# Designing a minibinder against a Gemmataceae DUF2384 protein

The target is a DUF2384 domain-containing protein from a Gemmataceae bacterium, possibly a single domain of it: MEQLLETLPGADADVSRFQTLAQQWKKETAHVSNIGKKALHPAYQEIIGMGKAVVSLLLAELRREPDDWFWALHAITGAKPVPAANRGNLNEMAAAWLKWGSDQGYQV

The starting design is a 90-residue minibinder: MLEIVRMILGATNYLPPEQVPQYFKEMKEVFRNLEGGAEEMREALEENKEEFLKEFKEDGGDVKLLEEFIDDAKEILEKQAKIIEKRRNQ

The two are predicted to dock like this:
């Protein structure tokens, strides 16, 4: 039910733009390990600028291929679901965000 | 610029605590090579220092480490802002 409520005018354009930006980000930061540098990349910043429209897309991408989307999700939603003990563990941090998404009604 | 500073500091919540010193060292190097926005970033750090320290402490971070980072970063950014200004006057 909540997934259907996430469909808004312009949703196809948001999906296409997100996919383009995410692919560009992954390609251009493939050799970067510093998460701050990765988040400073212009494509990452543009994804954050898309706001709540991309939360479901970020969660889906996190499920498909865990990656450093955690700051973007925090910046858009304000949430902090990652326990301190799991900081730095990619799969545990992804799991925490996916659980948060499920609790909020996203299809995860 | 404030949002970028918040990102740089908040990203530490996604690192093991023992990696934060190296992360800050690397971010200071990013600041030394900024091509613009250095003065704006310095102002954001200066104007919001106490809020950042409080939030970092609430997140379980080492406040002394962050204070040292902020003070170092402000000095680096001041110098970088002068370099950028000098280049623009060429």
């Amino acid at each position: 039910m909540e997934q259907l409520l996430e469909t808004l005018p312009g949703a196809d354009a948001d999906v296409s733009r997100f996919q383009t930006l995410a692919q560009q980000w992954k390609k251009e930061t493939a050799h970067v390990s510093n998460i701050g540098k990765k988040a400073l990349h212009p494509a990452y910043q543009e994804i954050i600028g898309m706001g709540k429209a991309v939360v479901s897309l970020l969660l889906a991408e996190l499920r498909r291929e865990p990656d450093d989307w955690f700051w973007a999700l925090h910046a858009i939603t304000g949430a902090k679901p990652v326990p301190a003990a799991n900081r730095g563990n990619l799969n545990e941090m992804a799991a925490a965000w996916l659980k948060w998404g499920s609790d909020q009604g996203y299809q995860v | 610029m404030l949002e970028i500073v918040r990102m740089i500091l908040g990203a530490t919540n996604y690192l093991p605590p023992e990696q934060v010193p190296q992360y800050f060292k690397e971010m200071k190097e990013v600041f030394r090579n900024l091509e613009g926005g250095a003065e704006e970033m310095r102002e954001a750090l200066e104007e919001n220092k106490e809020e950042f320290l409080k939030e970092f402490k609430e997140d379980g971070g080492d406040v002394k480490l962050l204070e040292e980072f902020i003070d170092d970063a402000k000095e680096i950014l001041e110098k970088q802002a002068k370099i950028i200004e000098k280049r623009r006057n060429q």

The site on the target includes a helical stretch bearing I35, G36, K37, A39 and L40, further helical residues such as F70, W71, H74 and M93, and the loop residues N34, K80, V82, R87 and G88. None of these binders has been made or tested; all structures and binding effects are computed. Each design adds mutations to the template, meaning the best design so far, and is compared with it.

## The binder's three helices

Problem: Binder N13 hydrogen-bonds to target R87, and binder M27 rests on target G36. Is N13K with M27Q predicted to compromise recognition of the target?

Solution: Yes, severely. No reliable bound arrangement emerges, so there are no new contacts to read. Lysine may be repelled by the arginine, and glutamine may suit the glycine surface poorly.

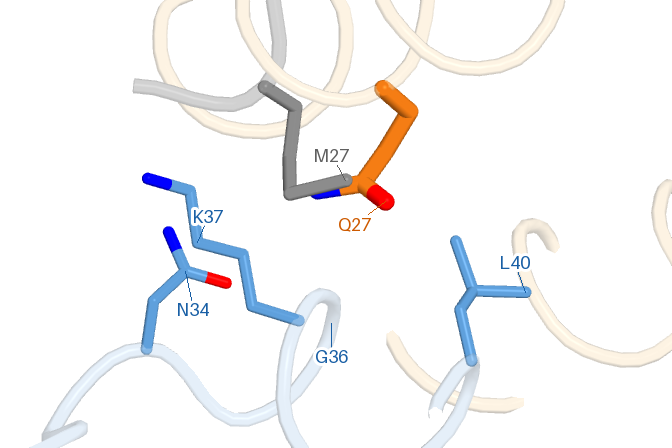
M27Q near target N34, G36 and K37, with the old side chain gray, the new one orange and target residues blue. The close-ups each come from a single predicted structure, whose polar contacts are dashed; a bond that most other predictions lack is treated as absent in the text.

Problem: Binder M7 lies against target A39, L40 and W71, and binder Y23 against target N34 and G36. Is M7A with Y23F harmful or helpful to the modelled complex?

Solution: Very harmful. The binder cannot be placed with confidence. Alanine gives up most of a hydrophobic side chain and phenylalanine lacks a hydroxyl, and either loss could be responsible.

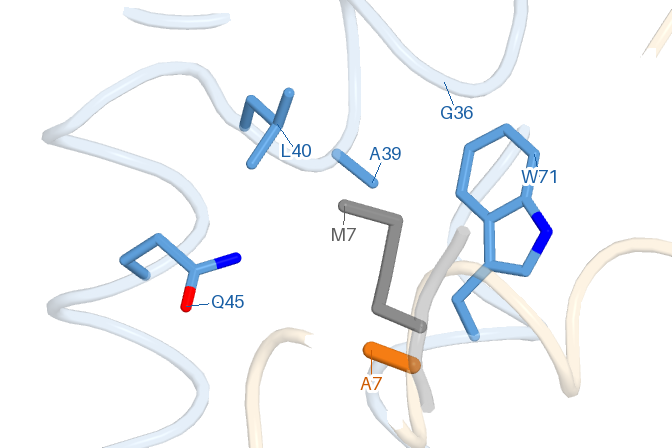
M7A beside target A39, L40 and W71.

Problem: Binder M7 covers target A39, L40 and W71, while binder D59 forms a salt bridge with target K80 and a backbone hydrogen bond to R87. With M7Q and D59L, is predicted binding increased, decreased or unchanged?

Solution: Greatly decreased. Binder Q7 hydrogen-bonds to target Q45 and W71 but leaves A39 and L40, and binder L59 only grazes target K80. The new polar bonds apparently cannot repay the lost packing and charge pairing.

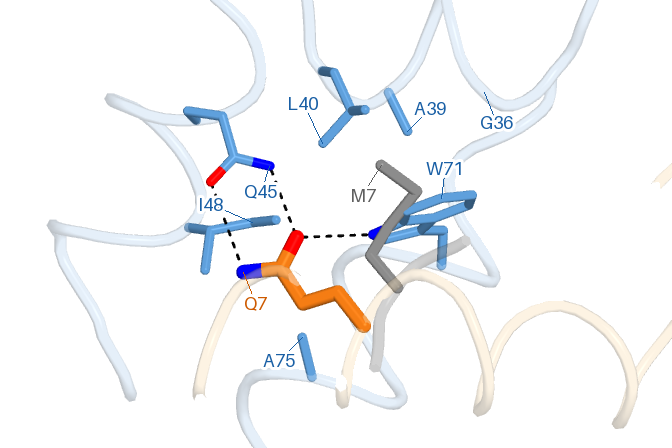
M7Q among target A39, L40, Q45 and W71.

## The end of binder helix 1 and its surroundings

Problem: Binder N13 hydrogen-bonds to target R87, and binder L15, in the following loop, touches target I35. Is N13D with L15I expected to compromise recognition?

Solution: No, predicted recognition improves, and this design becomes the template. Binder D13 forms a salt bridge with target R87, binder I15 stays on target I35, and binder Y14 gains a hydrogen bond to target H74. The charge pair, a better fit of isoleucine, or both may contribute.

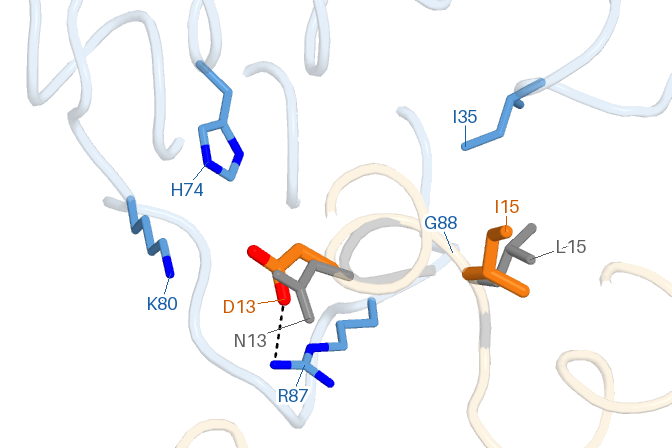
N13D and L15I with target I35, H74 and R87.

Problem: Binder G10 sits just within reach of target W71 and H74, and binder Y23 covers target N34 and G36. Does G10Y with Y23L harm or help the predicted complex?

Solution: It harms it badly, leaving no dependable model of the bound state. Tyrosine may crowd the space that glycine leaves open, or leucine may be a poor substitute for the flat ring.

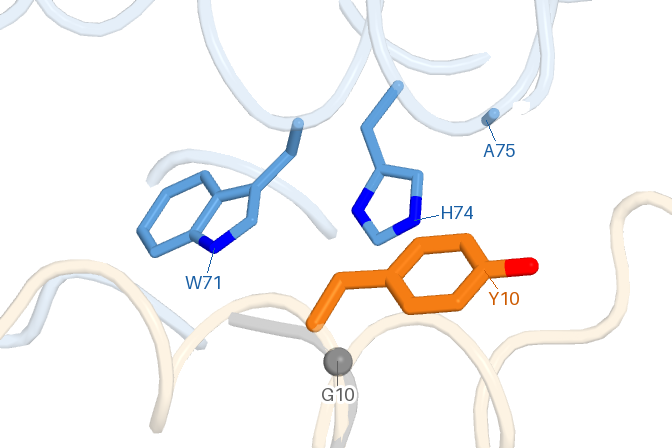
G10Y facing target W71, H74 and A75.

Problem: Binder Y14 nestles among target F70, H74, V82 and M93, and binder V30 touches target L40 in this template. Classify the computed effect of Y14R with V30E on binding as increased, decreased or unchanged.

Solution: Sharply decreased. Binder R14 and E30 form salt bridges with target D68 and K37 respectively, but the binder shifts and its M7 leaves target G36, A39 and L40. Charge pairs seem a poor exchange for the original hydrophobic fit.

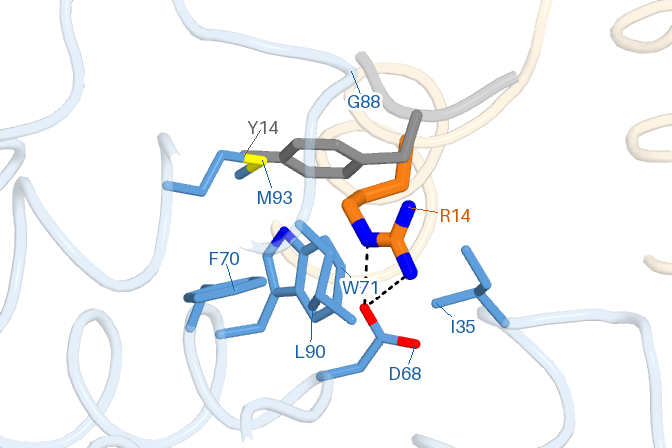
Y14R near target D68, W71 and M93, with the old binder laid onto the new pose.

Problem: Binder A11 touches target I35, and binder D13 pairs with target R87. Does A11L with D13N compromise predicted recognition?

Solution: No, it improves, and both mutations join I15 in the template. Binder L11 reaches target W71 as well as I35, while the restored binder N13 hydrogen-bonds to target R87. Added hydrophobic contact plausibly outweighs the lost salt bridge, though the two mutations are not separated.

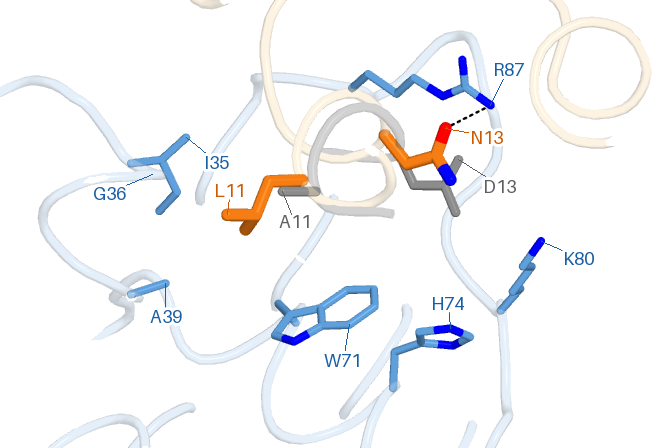
A11L and D13N with target I35, W71 and R87.

## The surface around target I35, L40 and W71

Problem: Binder M7 spans target A39, L40 and W71, and binder G10 lightly brushes that tryptophan. Is M7I with G10Y predicted to be harmful or helpful to the complex?

Solution: Strongly harmful. Binder I7 misses target A39. Binder Y10 meets target W71, H74 and K80, but binder Y14 loses its own contact with the tryptophan. The added ring may disturb its neighbor, and branched isoleucine may fit less well than flexible methionine.

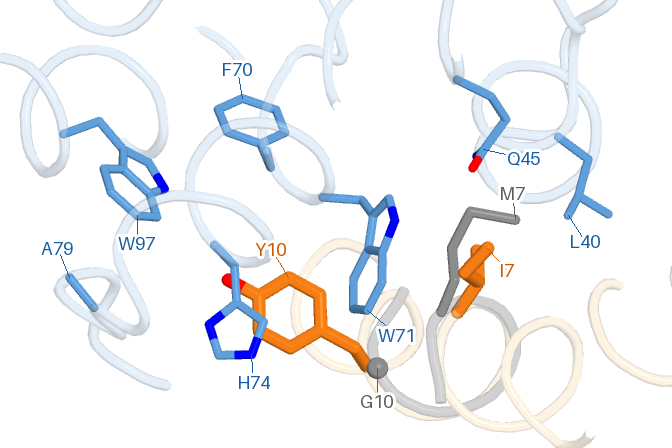
M7I and G10Y with target L40, W71 and H74.

Problem: Binder I4 leans on target L40, a helical turn from where binder M7 meets target A39, L40 and W71. Do I4H and M7W leave predicted binding increased, decreased or unchanged?

Solution: Much decreased. Binder H4 still touches target L40, but binder W7 lies against target Q45, I48 and W71, away from A39 and L40. Tryptophan may be too bulky for the methionine's place, and the more polar histidine could add to the cost.

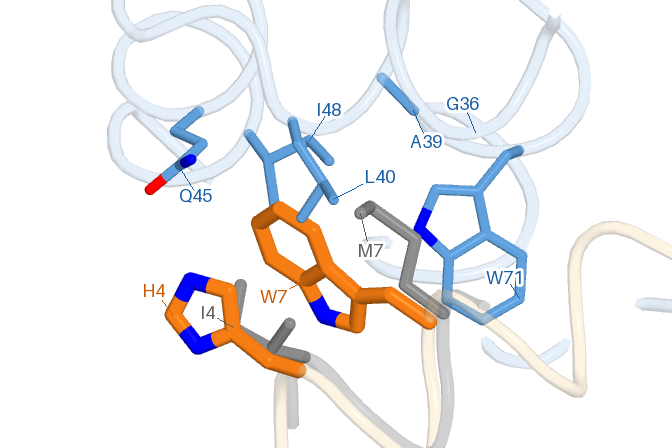
M7W and I4H with target L40, Q45, I48 and W71.

Problem: Binder M7 sits on target A39, L40 and W71, and binder M27 on target G36. Does M7V with M27Q compromise recognition in the model?

Solution: Yes, heavily. Binder V7 keeps target L40 and W71 but not A39. Binder Q27 hydrogen-bonds to target N34, while binder Y23 and V30 lose target G36 and K37. Weaker packing along both binder helices is a likely cause.

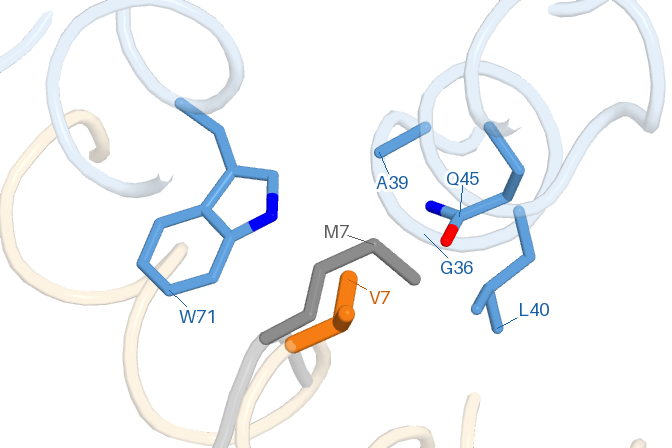
M7V beside target A39, L40 and W71.

Problem: Binder L11 contacts target I35 and W71, and binder E26 hydrogen-bonds to target N34. Is L11R with E26Q harmful or helpful to the computed complex?

Solution: Very harmful, with no trustworthy placement of the binder. Arginine would bring a long, charged side chain to a hydrophobic surface, which is probably costly, although glutamine might also weaken the hydrogen bond.

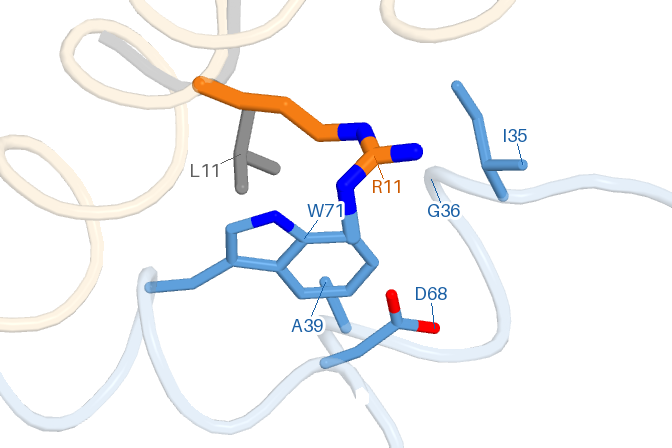
L11R near target I35, D68 and W71.

## The target's F70 pocket and R87 loop

Problem: Binder Y14 fills the space among target F70, W71, V82 and M93, and binder D59 pairs with target K80. Is binding expected to increase, decrease or stay unchanged with Y14E and D59G?

Solution: It is expected to decrease steeply. Binder E14 keeps target F70 and hydrogen-bonds to the target backbone, but sits near the like charge of target D68. Binder G59 keeps only its backbone bond to target R87. Repulsion and the missing ring are plausible causes, and glycine may also loosen binder helix 3.

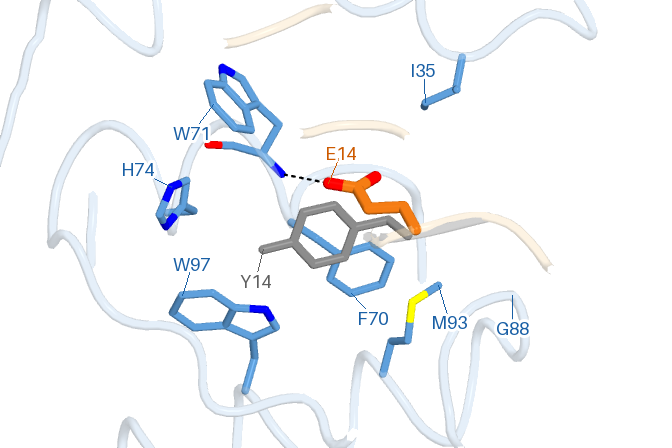
Y14E among target F70, W71, G88 and M93.

Problem: Binder P16 rests on target G88, and binder D59 engages target K80 and R87. Is P16S with D59S predicted to compromise recognition?

Solution: No, it is essentially unaffected, and the template stays as it is. Binder S16 only skims the target loop, and binder S59 loses the salt bridge but keeps the backbone bond to target R87. Neither the proline contact nor that charge pair appears essential.

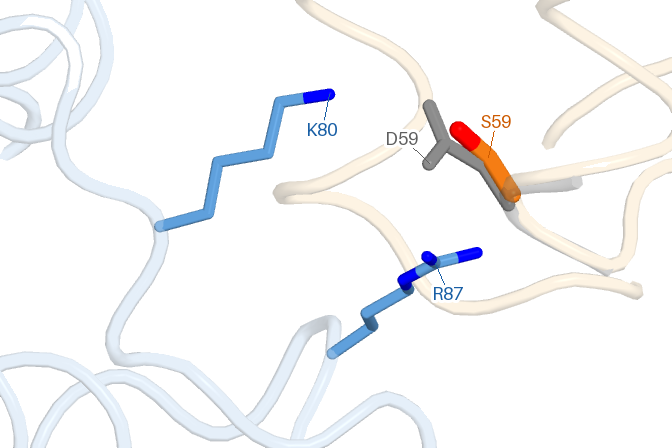
D59S opposite target K80 and R87.

Problem: Binder L11 lies against target I35 and W71, and binder P16 against target G88. Does L11N with P16G harm or help the modelled complex?

Solution: Neither; it is roughly neutral and is not carried forward. Binder N11 keeps target I35, binder G16 hardly reaches the target loop, and binder positions 11 and 14 both lose target W71. The contacts do not explain why this costs so little, which cautions against giving leucine too much credit.

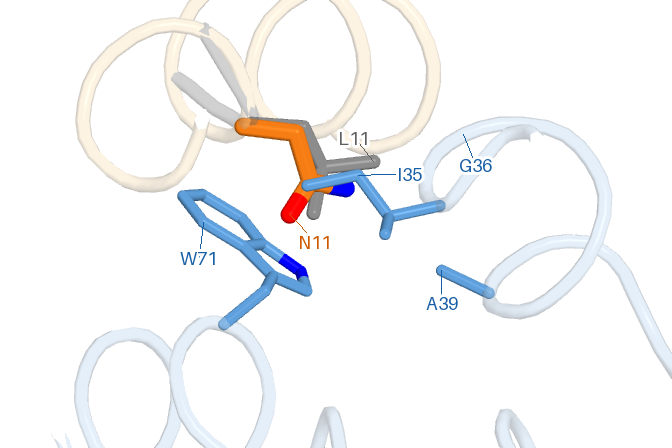
L11N beside target I35 and W71.

Problem: Binder N13 hydrogen-bonds to target R87, next to where binder Y14 meets target F70, W71, V82 and M93. Classify predicted binding after N13Q and Y14I as increased, decreased or unchanged.

Solution: Greatly decreased. Binder Q13 stays against target R87 with a backbone hydrogen bond, but of the pocket residues binder I14 reaches only target F70. This suggests that hydrophobicity without the ring's reach is not enough.

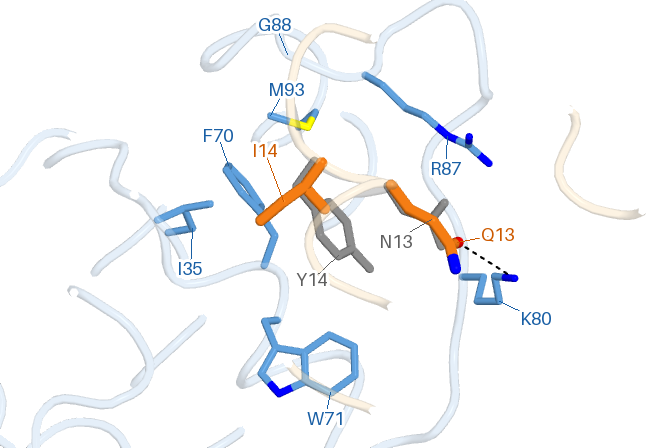
Y14I and N13Q with target F70, W71, R87 and M93.

Problem: Binder I4 touches target L40, and binder Y14 occupies the pocket beside target F70. Do I4F and Y14A compromise computed recognition?

Solution: Yes, by a wide margin. Binder F4 keeps target L40 and adds Q45, while binder A14 has only a backbone hydrogen bond with target G88. The emptied pocket is the likelier cause.

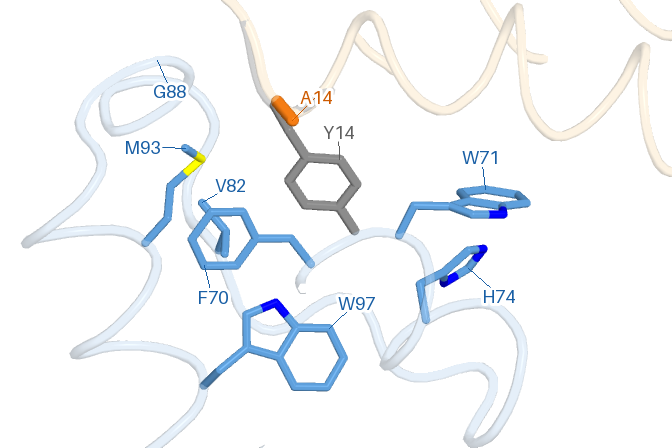
Y14A among target F70, W71, V82 and M93.

Problem: The same binder residues, I4 on target L40 and Y14 in the target's F70 pocket, receive I4G and Y14S. Is this harmful or helpful to the predicted complex?

Solution: Severely harmful. Binder G4 makes no lasting contact, and binder S14 scarcely reaches target F70, G88 and M93. Binder L11 picks up target A39, but that seems too little to replace two large side chains.

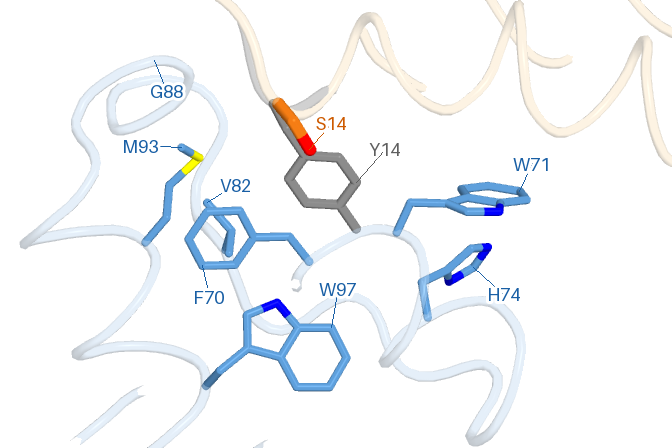
Y14S with target F70, G88 and M93.

Problem: Binder N13 hydrogen-bonds to target R87, and binder P16 sits on target G88. With N13S and P16L, is modelled binding increased, decreased or unchanged?

Solution: About unchanged, so the template is retained. Binder S13 makes only faint contact with target R87, binder L16 stays on target G88, and binder D59 gains a salt bridge with target R87. That new pairing may offset the lost hydrogen bond.

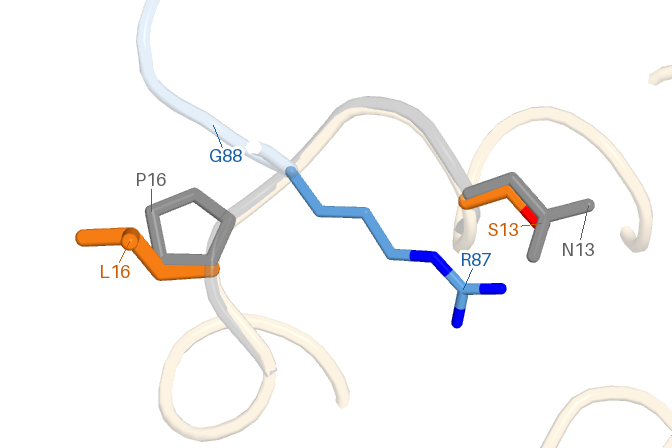
P16L and N13S beside target R87 and G88.

## The whole interface

The best design overall is the template carrying A11L and L15I: MLEIVRMILGLTNYIPPEQVPQYFKEMKEVFRNLEGGAEEMREALEENKEEFLKEFKEDGGDVKLLEEFIDDAKEILEKQAKIIEKRRNQ

Its predicted binding is far better than that of the starting design, and its interface is modelled with confidence. Because binder position 13 is back to asparagine, the net gain belongs to these two mutations together, both of which touch target I35.

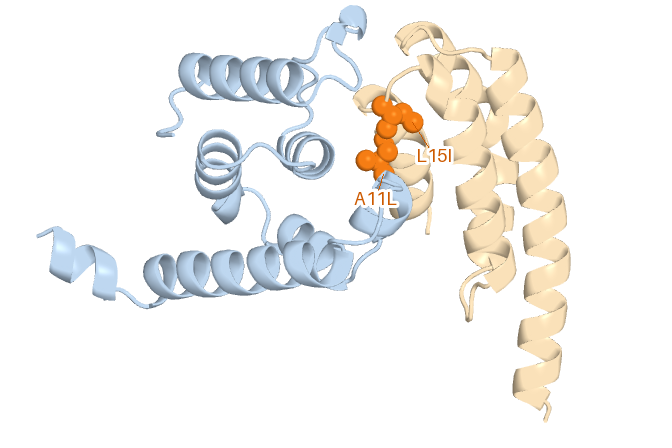
The final complex, with the target pale blue, the binder pale orange and the side chains that differ from the start as orange spheres.

The predictions favor a hydrophobic face along binder helix 1 and the following loop. Binder M7 lays a flexible chain across target A39, L40 and W71, and binder Y14 sets an aromatic ring among target F70, W71, V82 and M93. Every design replacing either fares far worse, although each also carries a second mutation. Binder L11 and I15 cover target I35, with asparagine tolerated at position 11 alongside P16G.

Binder I4, G10, Y23, E26, M27 and V30 are safest left alone, though their individual roles are not isolated. Binder positions 13, 16 and 59, which face the target's K80 and R87 loop region, are more forgiving, and each accepts serine in a roughly neutral design. The predictions argue against charged residues at binder positions 11 and 14, a bulky ring at 7 or 10, a smaller side chain at 7 or 14, and polar bonds gained at the expense of the packing at 7 and 14.